# Substitutions in a minibinder against an SHSP domain-containing protein

The target was an SHSP domain-containing protein from Bacillales.

Target sequence: MQDYQHGSQMNEVEKFDEWVKKFFLDPETCALDHQLFSIDIYENDDEYMVEAVLENHDVEDIKVCLSDNELSIIVDEAHKPFIDNKADTTPSQRNIPFPFSICTRRITAEFSNPILVIRIHKFSPGKKAEDINIE

Starting binder: MSRRRRNLLRFRLRMINILIRRAEDMIYVLRAEGPEANKEKIEKLERYLAEFRTAKAKIEAELAQ

Co-folded model of the target and the binder:
């Protein structure tokens, strides 16, 4: 079963067009900047794989969240050397928007220090979840 | 080129490959459903493919330096 067929033919092209205008043609695509932590995306026949390098963190510092088409990696930065005793520590967050829905796909996450790997299966349905358990 | 610049270009290149594959798949389905009825949509996606392939070649050339 292909995702395009499931998502209605009329809506899929319109969603793709909107995504391209918002994320590919937007001069702010530099906002996908890896300054906070390195991130890469790979694709093979069966899956997309997102790889994040999270130096100096334990799995307890990491949260993976999912919306309809967006994968979010949230990292607690409480141990940064520039943080004083009074400062509020804002988590670092990297958002990866996809030009298609991912929330109904099988998604797994695994942290092997310092590398977080998130796999999004192309054809295997998954349970709808907003938070992904990191193994 | 800087390590930061190289990593950004690699990420954009991989996203472009995903976009190309997605557009090709949509064109395939639209043609199978009705090439005349879907002509405008197919032409729009083909214009995107040309833009993506041009951007891909430019990024590949910069990474090869």
């Amino acid at each position: 079963m292909q995702d395009y067929q499931h998502g209605s033919q009329m809506n899929e092209v319109e969603k793709f067009d909107e995504w391209v205008k918002k994320f590919f043609l937007d001069p702010e695509t530099c906002a996908l900047d890896h300054q906070l932590f390195s991130i890469d995306i790979y694709e093979n026949d069966d899956e997309y794989m997102v790889e994040a390098v999270l130096e100096n963190h334990d799995v307890e510092d990491i949260k993976v969240c999912l919306s309809d088409n967006e994968l979010s990696i949230i990292v607690d930065e409480a141990h940064k050397p520039f943080i004083d005793n009074k400062a509020d520590t804002t988590p670092s967050q990297r958002n990866i928007p996809f030009p298609f829905s991912i929330c109904t796909r099988r998604i797994t996450a695994e942290f092997s220090n310092p590398i977080l790997v998130i796999r999004i299966h192309k054809f295997s349905p998954g349970k709808k979840a907003e938070d992904i358990n990191i193994e | 080129m800087s390590r930061r610049r190289r990593n950004l270009l690699r990420f954009r290149l991989r996203m472009i490959n995903i976009l190309i594959r997605r557009a090709e798949d949509m064109i395939y389905v639209l043609r199978a459903e009705g090439p005349e009825a879907n002509k405008e949509k197919i032409e729009k996606l083909e214009r995107y493919l040309a833009e993506f392939r041009t951007a891909k070649a430019k990024i590949e050339a910069e990474l090869a330096q």

Nothing was tested at the bench: all structures and effects on binding were computed predictions.

## M15V, R21H and E33M

The candidate carrying M15V, R21H and E33M was inferior by the score to the starting design, which remained the incumbent. Binder Met15 had packed against target Trp19 and Ile41, and Arg21 had formed a salt bridge with target Glu43, while Glu33 had no steady partner. The candidate could not be placed reliably, perhaps because valine lacks methionine's reach and histidine is mostly uncharged.

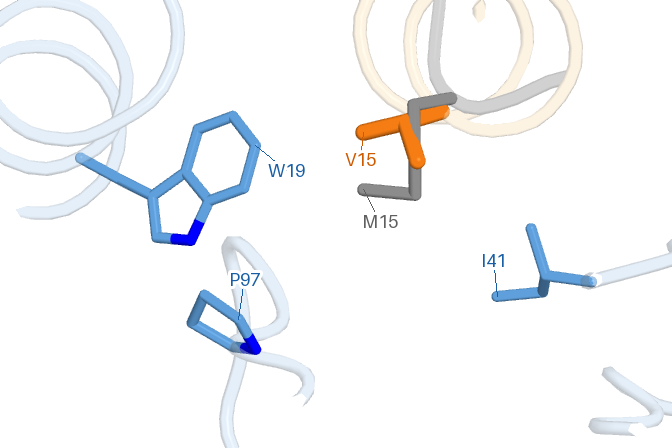
M15V beside target Trp19, Ile41 and Pro97, with the old side chain gray, the new one orange and target residues blue. Only one of the repeated predictions is pictured each time, with dashes for its possible hydrogen bonds; the description keeps to bonds found in a majority of the models.

## F11V and I18V

Together, F11V and I18V were predicted to destabilize the complex greatly. Binder Phe11 had rested on target Asp40 and Ile41, and Ile18 on target Ile41, Glu43 and Tyr48. No dependable binding mode emerged, suggesting that two valines supplied too little nonpolar surface.

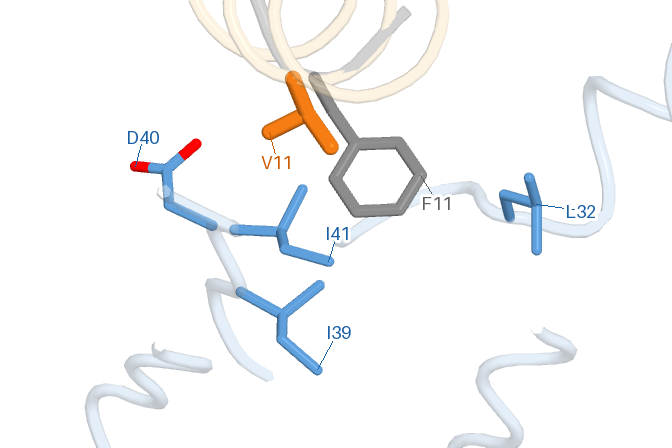
F11V near target Ile39, Asp40 and Ile41.

## E33S and Y48N

With E33S and Y48N, the candidate was far inferior by the score. Its placement was uncertain, but Y48N was the likelier cause: unlike Glu33, binder Tyr48 had steady contacts, lying against target Asp17 and Val20 and hydrogen-bonding to the aspartate. Asparagine can donate a hydrogen bond but lacks the ring's reach and surface.

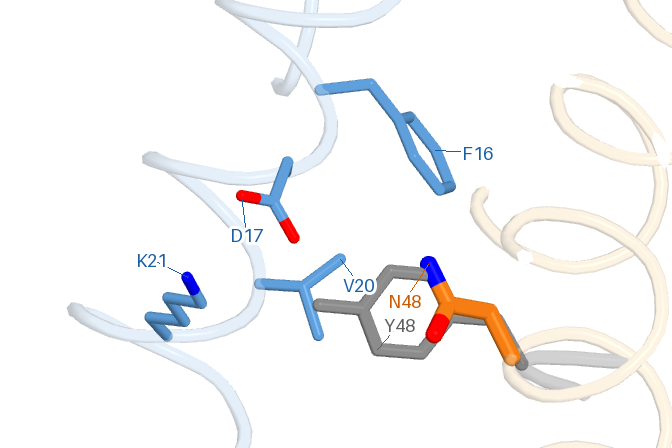
Y48N near target Phe16, Asp17 and Val20.

## L19A and K41D

L19A with K41D was predicted to stabilize the complex greatly, and this candidate became the incumbent. Binder Leu19 had touched target Phe16, Trp19, Phe24 and Pro99; alanine kept the first two. Binder Asp41 retained lysine's contact with target Val13 but not Met10.

The binder shifted: its Arg12 hydrogen-bonded to the backbone of target Phe23, its Met15 met the same residue, and its Ile18 exchanged target Glu43 for Pro99. Binder Arg21 and Arg22 also escaped the like charges of target Lys122 and Arg105. A smaller residue 19 may have let the first helix settle more favorably, although neither substitution was tested alone.

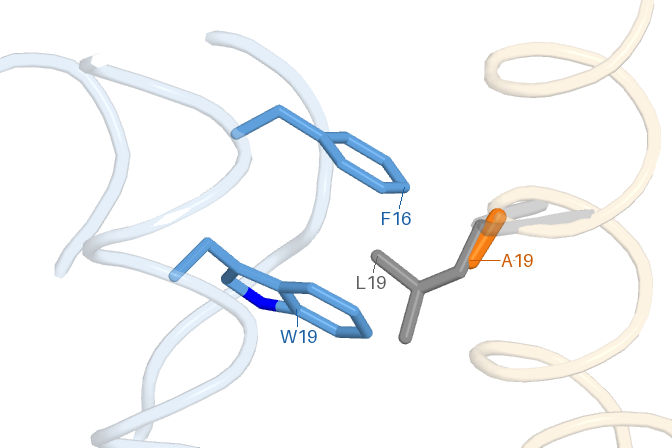
L19A beside target Phe16 and Trp19.

## R4Y, I16T and A23L

Against the new incumbent, R4Y, I16T and A23L proved far inferior by the score. Binder Arg4 had only grazed target Asp33, and Ile16 lacked a steady partner, but Ala23 had sat against target Phe16. Leucine might have crowded that ring, though there was no trustworthy structure to check.

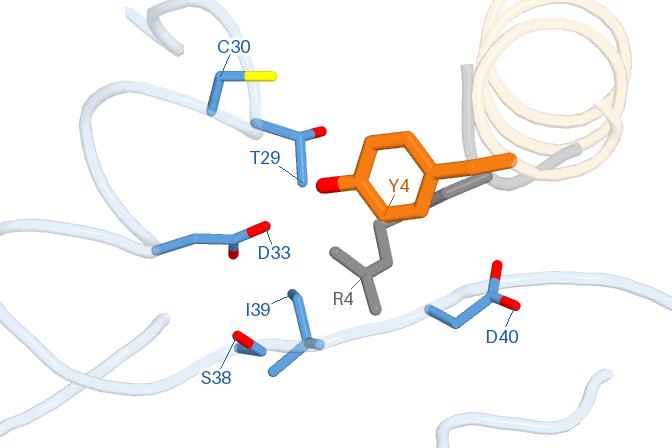
R4Y near target Cys30, Asp33 and Asp40.

## F11Y, R22Y and E33R

The combination of F11Y, R22Y and E33R was superior by the score, and all three were carried forward. Binder Tyr11 kept target Ile41 and exchanged Ile96 for Ile39. Binder Tyr22 gave up arginine's salt bridge to target Glu12 and hydrogen bond to the Pro99 backbone, but packed against Phe100 as well as Phe16. Binder residue 33 lost a glancing contact with target Gln9.

Elsewhere, binder Leu45 gained target Val13 and binder Phe52 gained target Phe23, although Arg21 again approached target Lys122. Added nonpolar packing plausibly outweighed the lost polar bonds, but the credit could not be divided.

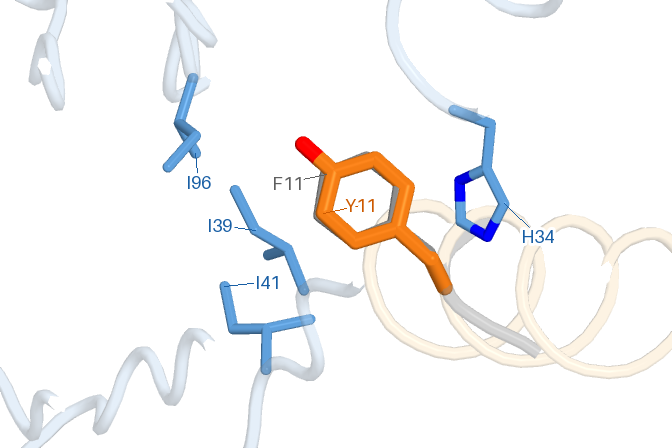
F11Y among target His34, Ile39, Ile41 and Ile96.

## N7R and Y48K

A large destabilization was predicted for N7R with Y48K. Binder Lys48 formed a salt bridge with target Asp17 but lost tyrosine's packing against Phe16, Asp17 and Val20. Binder Arg7 abandoned target His34 and bonded to Asp40 and the Ile39 backbone, while binder Arg10 lost its own bridge to that aspartate. The new charge pairs apparently did not repay these losses.

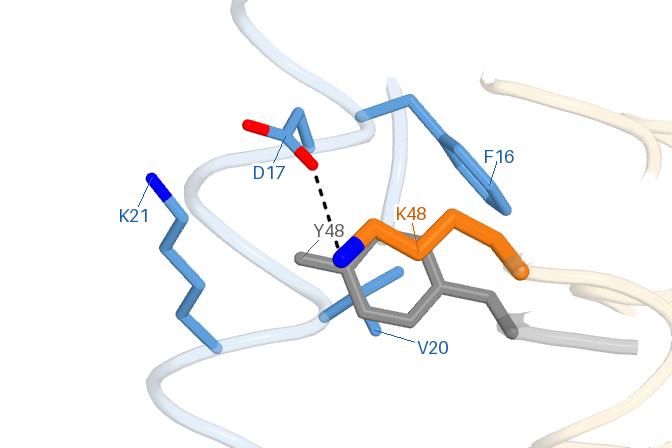
Y48K beside target Phe16, Asp17 and Val20.

## I18Y and Y48R

I18Y and Y48R left the candidate far inferior by the score. In a shifted pose, binder Tyr18 kept target Pro99 and Phe100 but lost the target's Tyr48. Binder Arg48 paired with target Asp17 and touched Val20, yet missed Phe16. Again, a positive charge seemed a poor replacement for the ring.

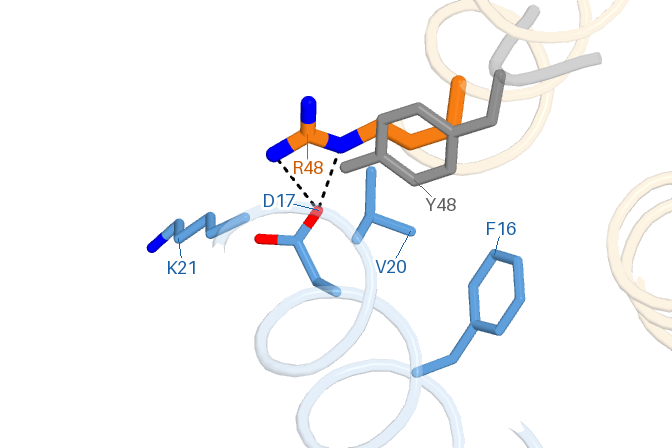
Y48R beside target Phe16, Asp17 and Val20.

## Y11F, I18E and R21E

Y11F, I18E and R21E were predicted to destabilize the complex. Binder Phe11 traded target Ile39 for Tyr48 and Phe98, Glu18 retained only target Phe100, and Glu21 lost the salt bridge to target Glu43. Placing a carboxylate against a nonpolar patch was probably costly, since it must shed water there.

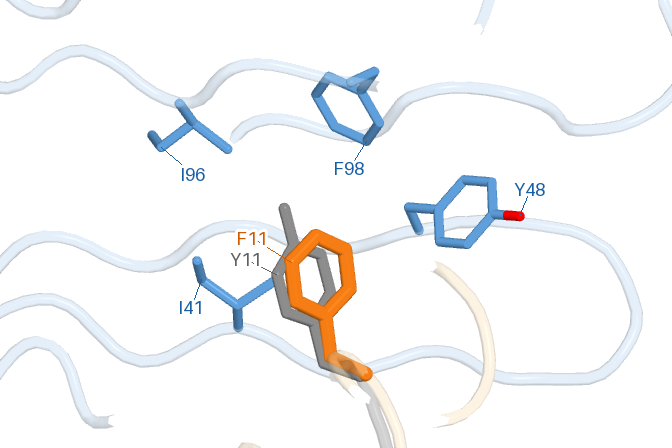
Y11F among target Ile41, Tyr48, Ile96 and Phe98.

## R14K and K44H

The candidate with R14K and K44H was inferior by the score. Binder residue 14 moved from target Tyr42 to Ile41, hydrogen-bonding to its backbone, and binder His44 turned a marginal contact with target Asp17 into a hydrogen bond. Binder Met15 lost target Phe23, but the contacts did not clearly explain the result.

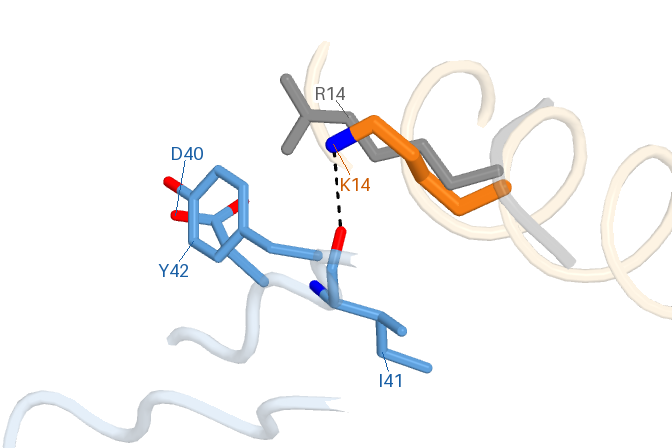
R14K near target Asp40, Ile41 and Tyr42.

## A19S and A55V

A19S plus A55V was predicted to destabilize the complex severely. Binder Ser19 kept target Phe16 and Trp19, whereas Val55 lost alanine's contact with target Phe24. Binder Arg12 and Ile18 also released target Phe23 and Pro99, respectively. These snug sites may have tolerated little extra polarity or bulk.

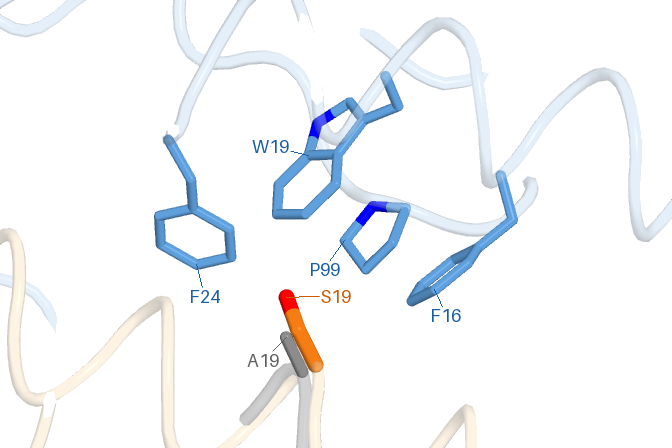
A19S among target Phe16, Trp19, Phe24 and Pro99.

## I16E and L45I

By the score, I16E with L45I was far inferior. Binder Ile16 had leaned on target Phe23, and Leu45 on target Val13 and Phe16. The candidate found no convincing pose; a charge beside an aromatic ring, or isoleucine's branching near the helix backbone, could have been responsible.

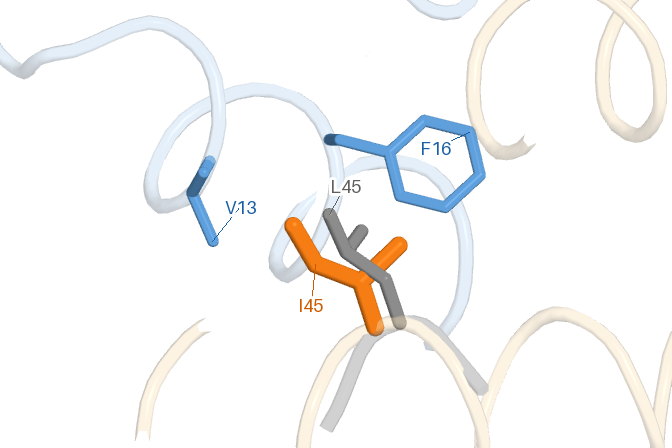
L45I beside target Val13 and Phe16.

## N7H and R12E

Destabilization was predicted for N7H with R12E. Binder His7 still hydrogen-bonded to target Asp40 but exchanged His34 for the Ile39 backbone. Binder Glu12 only brushed target Phe23 and lost the backbone hydrogen bond, probably because glutamate cannot donate one as arginine does. Binder Arg10 also lost its salt bridge.

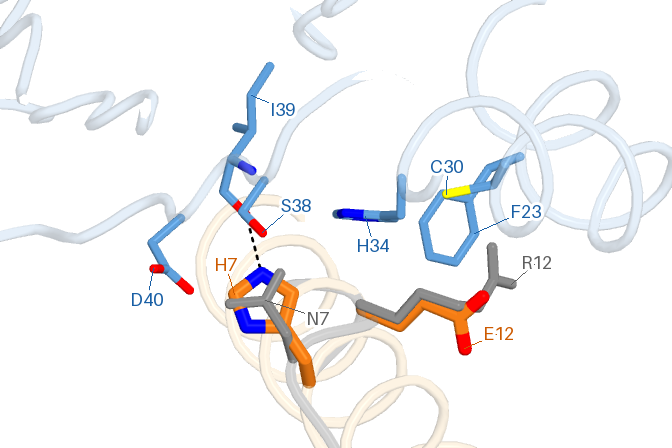
N7H and R12E with target Phe23, His34, Ile39 and Asp40.

## Y11F, I18E and E51R

Combining Y11F and I18E with E51R gave a candidate far inferior by the score. The pose shifted, and binder Arg51 packed against target Phe24, which glutamate had scarcely reached. However, binder Phe11 again left target Ile39, and Glu18 held only target Phe100. The repeated decline cast suspicion on the shared pair without separating its members.

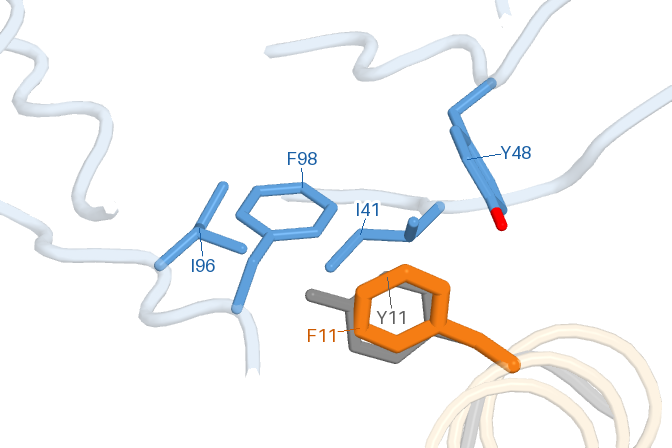
Y11F near target Ile41, Tyr48, Ile96 and Phe98.

## M26K, K44H and F52V

M26K, K44H and F52V were predicted to destabilize the complex greatly. Binder Lys44 had been peripheral, but Met26 had covered target Glu12, Val13 and Phe16, and Phe52 had nestled among target Phe16, Trp19, Val20, Phe23 and Phe24. Adding charge and removing a ring likely disrupted this core, and no reliable arrangement was found.

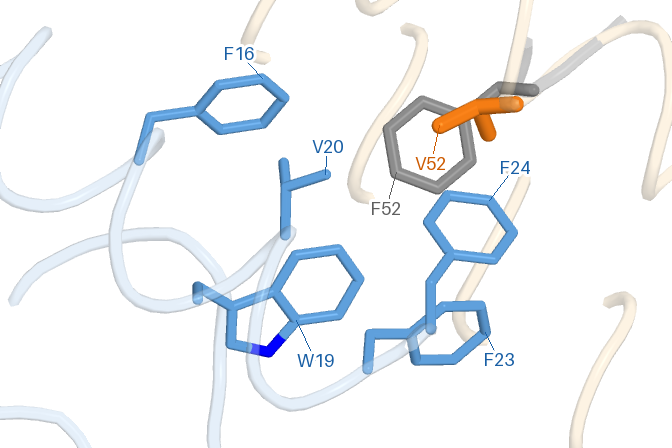
F52V among target Phe16, Trp19, Val20, Phe23 and Phe24.

## L8M, M15Y and Y22W

The candidate bearing L8M, M15Y and Y22W was far inferior by the score. Binder residue 8 moved from target His34 to Cys30 and Ala31, Tyr15 added a hydrogen bond to the backbone of target Pro97, and Trp22 reached target Glu12. Meanwhile, binder Ala23 and Met26 both lost target Phe16, suggesting that the larger rings gained contacts at their neighbors' expense.

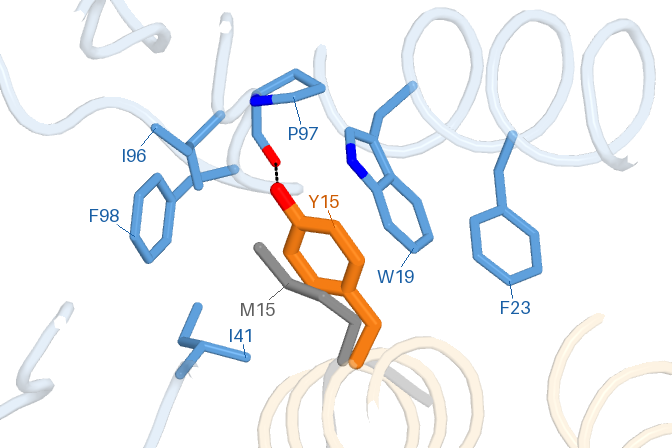
M15Y among target Trp19, Phe23, Ile41 and Pro97.

## M1P and L8A

M1P with L8A was about level by the score, so the incumbent stayed. Binder residue 1 had no steady contact in either form. Binder Ala8 kept target His34 and added Cys30, suggesting that leucine's bulk was dispensable there.

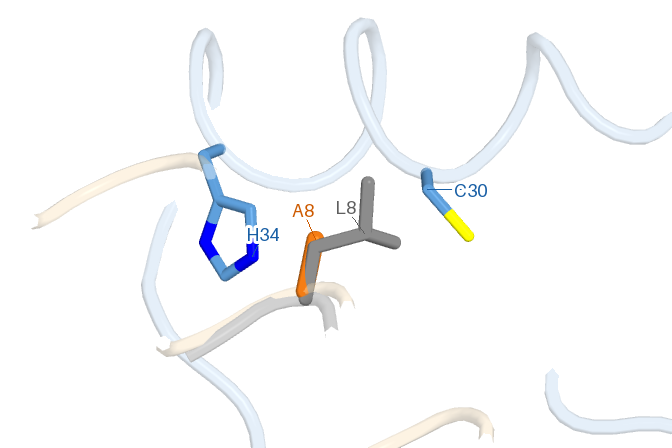
L8A beside target Cys30 and His34.

## The final design

The best design carried F11Y, L19A, R22Y, E33R and K41D. It was far superior to the start by the score, and its interface was predicted with confidence.

Final binder: MSRRRRNLLRYRLRMINIAIRYAEDMIYVLRARGPEANKEDIEKLERYLAEFRTAKAKIEAELAQ

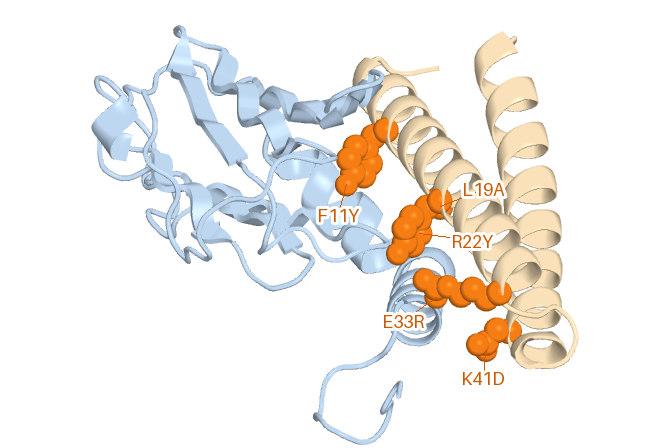
The final complex, with the target pale blue, the binder pale orange and side chains that differ from the start as orange spheres.

## What this target wants from a binder

The predictions favored close nonpolar coverage of the target helix bearing Val13, Phe16, Trp19, Val20, Phe23 and Phe24. The binder supplied aromatic Tyr22, Tyr48 and Phe52, hydrophobic Met15, Ile16, Met26 and Leu45, and small alanines at 19, 23 and 55. Binder Tyr11 extended the packing to target Ile39 and Ile41, and binder Ile18 to target Tyr48, Pro99 and Phe100.

Around this core, the favored design used hydrogen-bond donors and positive charges: binder Asn7 and Arg10 for target Asp40, Arg21 for target Glu43, Arg12 for the backbone of target Phe23, and Tyr48 for target Asp17.

The predictions disfavored candidates that replaced the binder's rings at 11, 48 or 52 with nonaromatic residues, put charges at 16, 18 or 26, or enlarged the contacting alanines. Because substitutions always came in groups, these preferences remained inferences, but new polar bonds repeatedly failed to compensate for lost packing.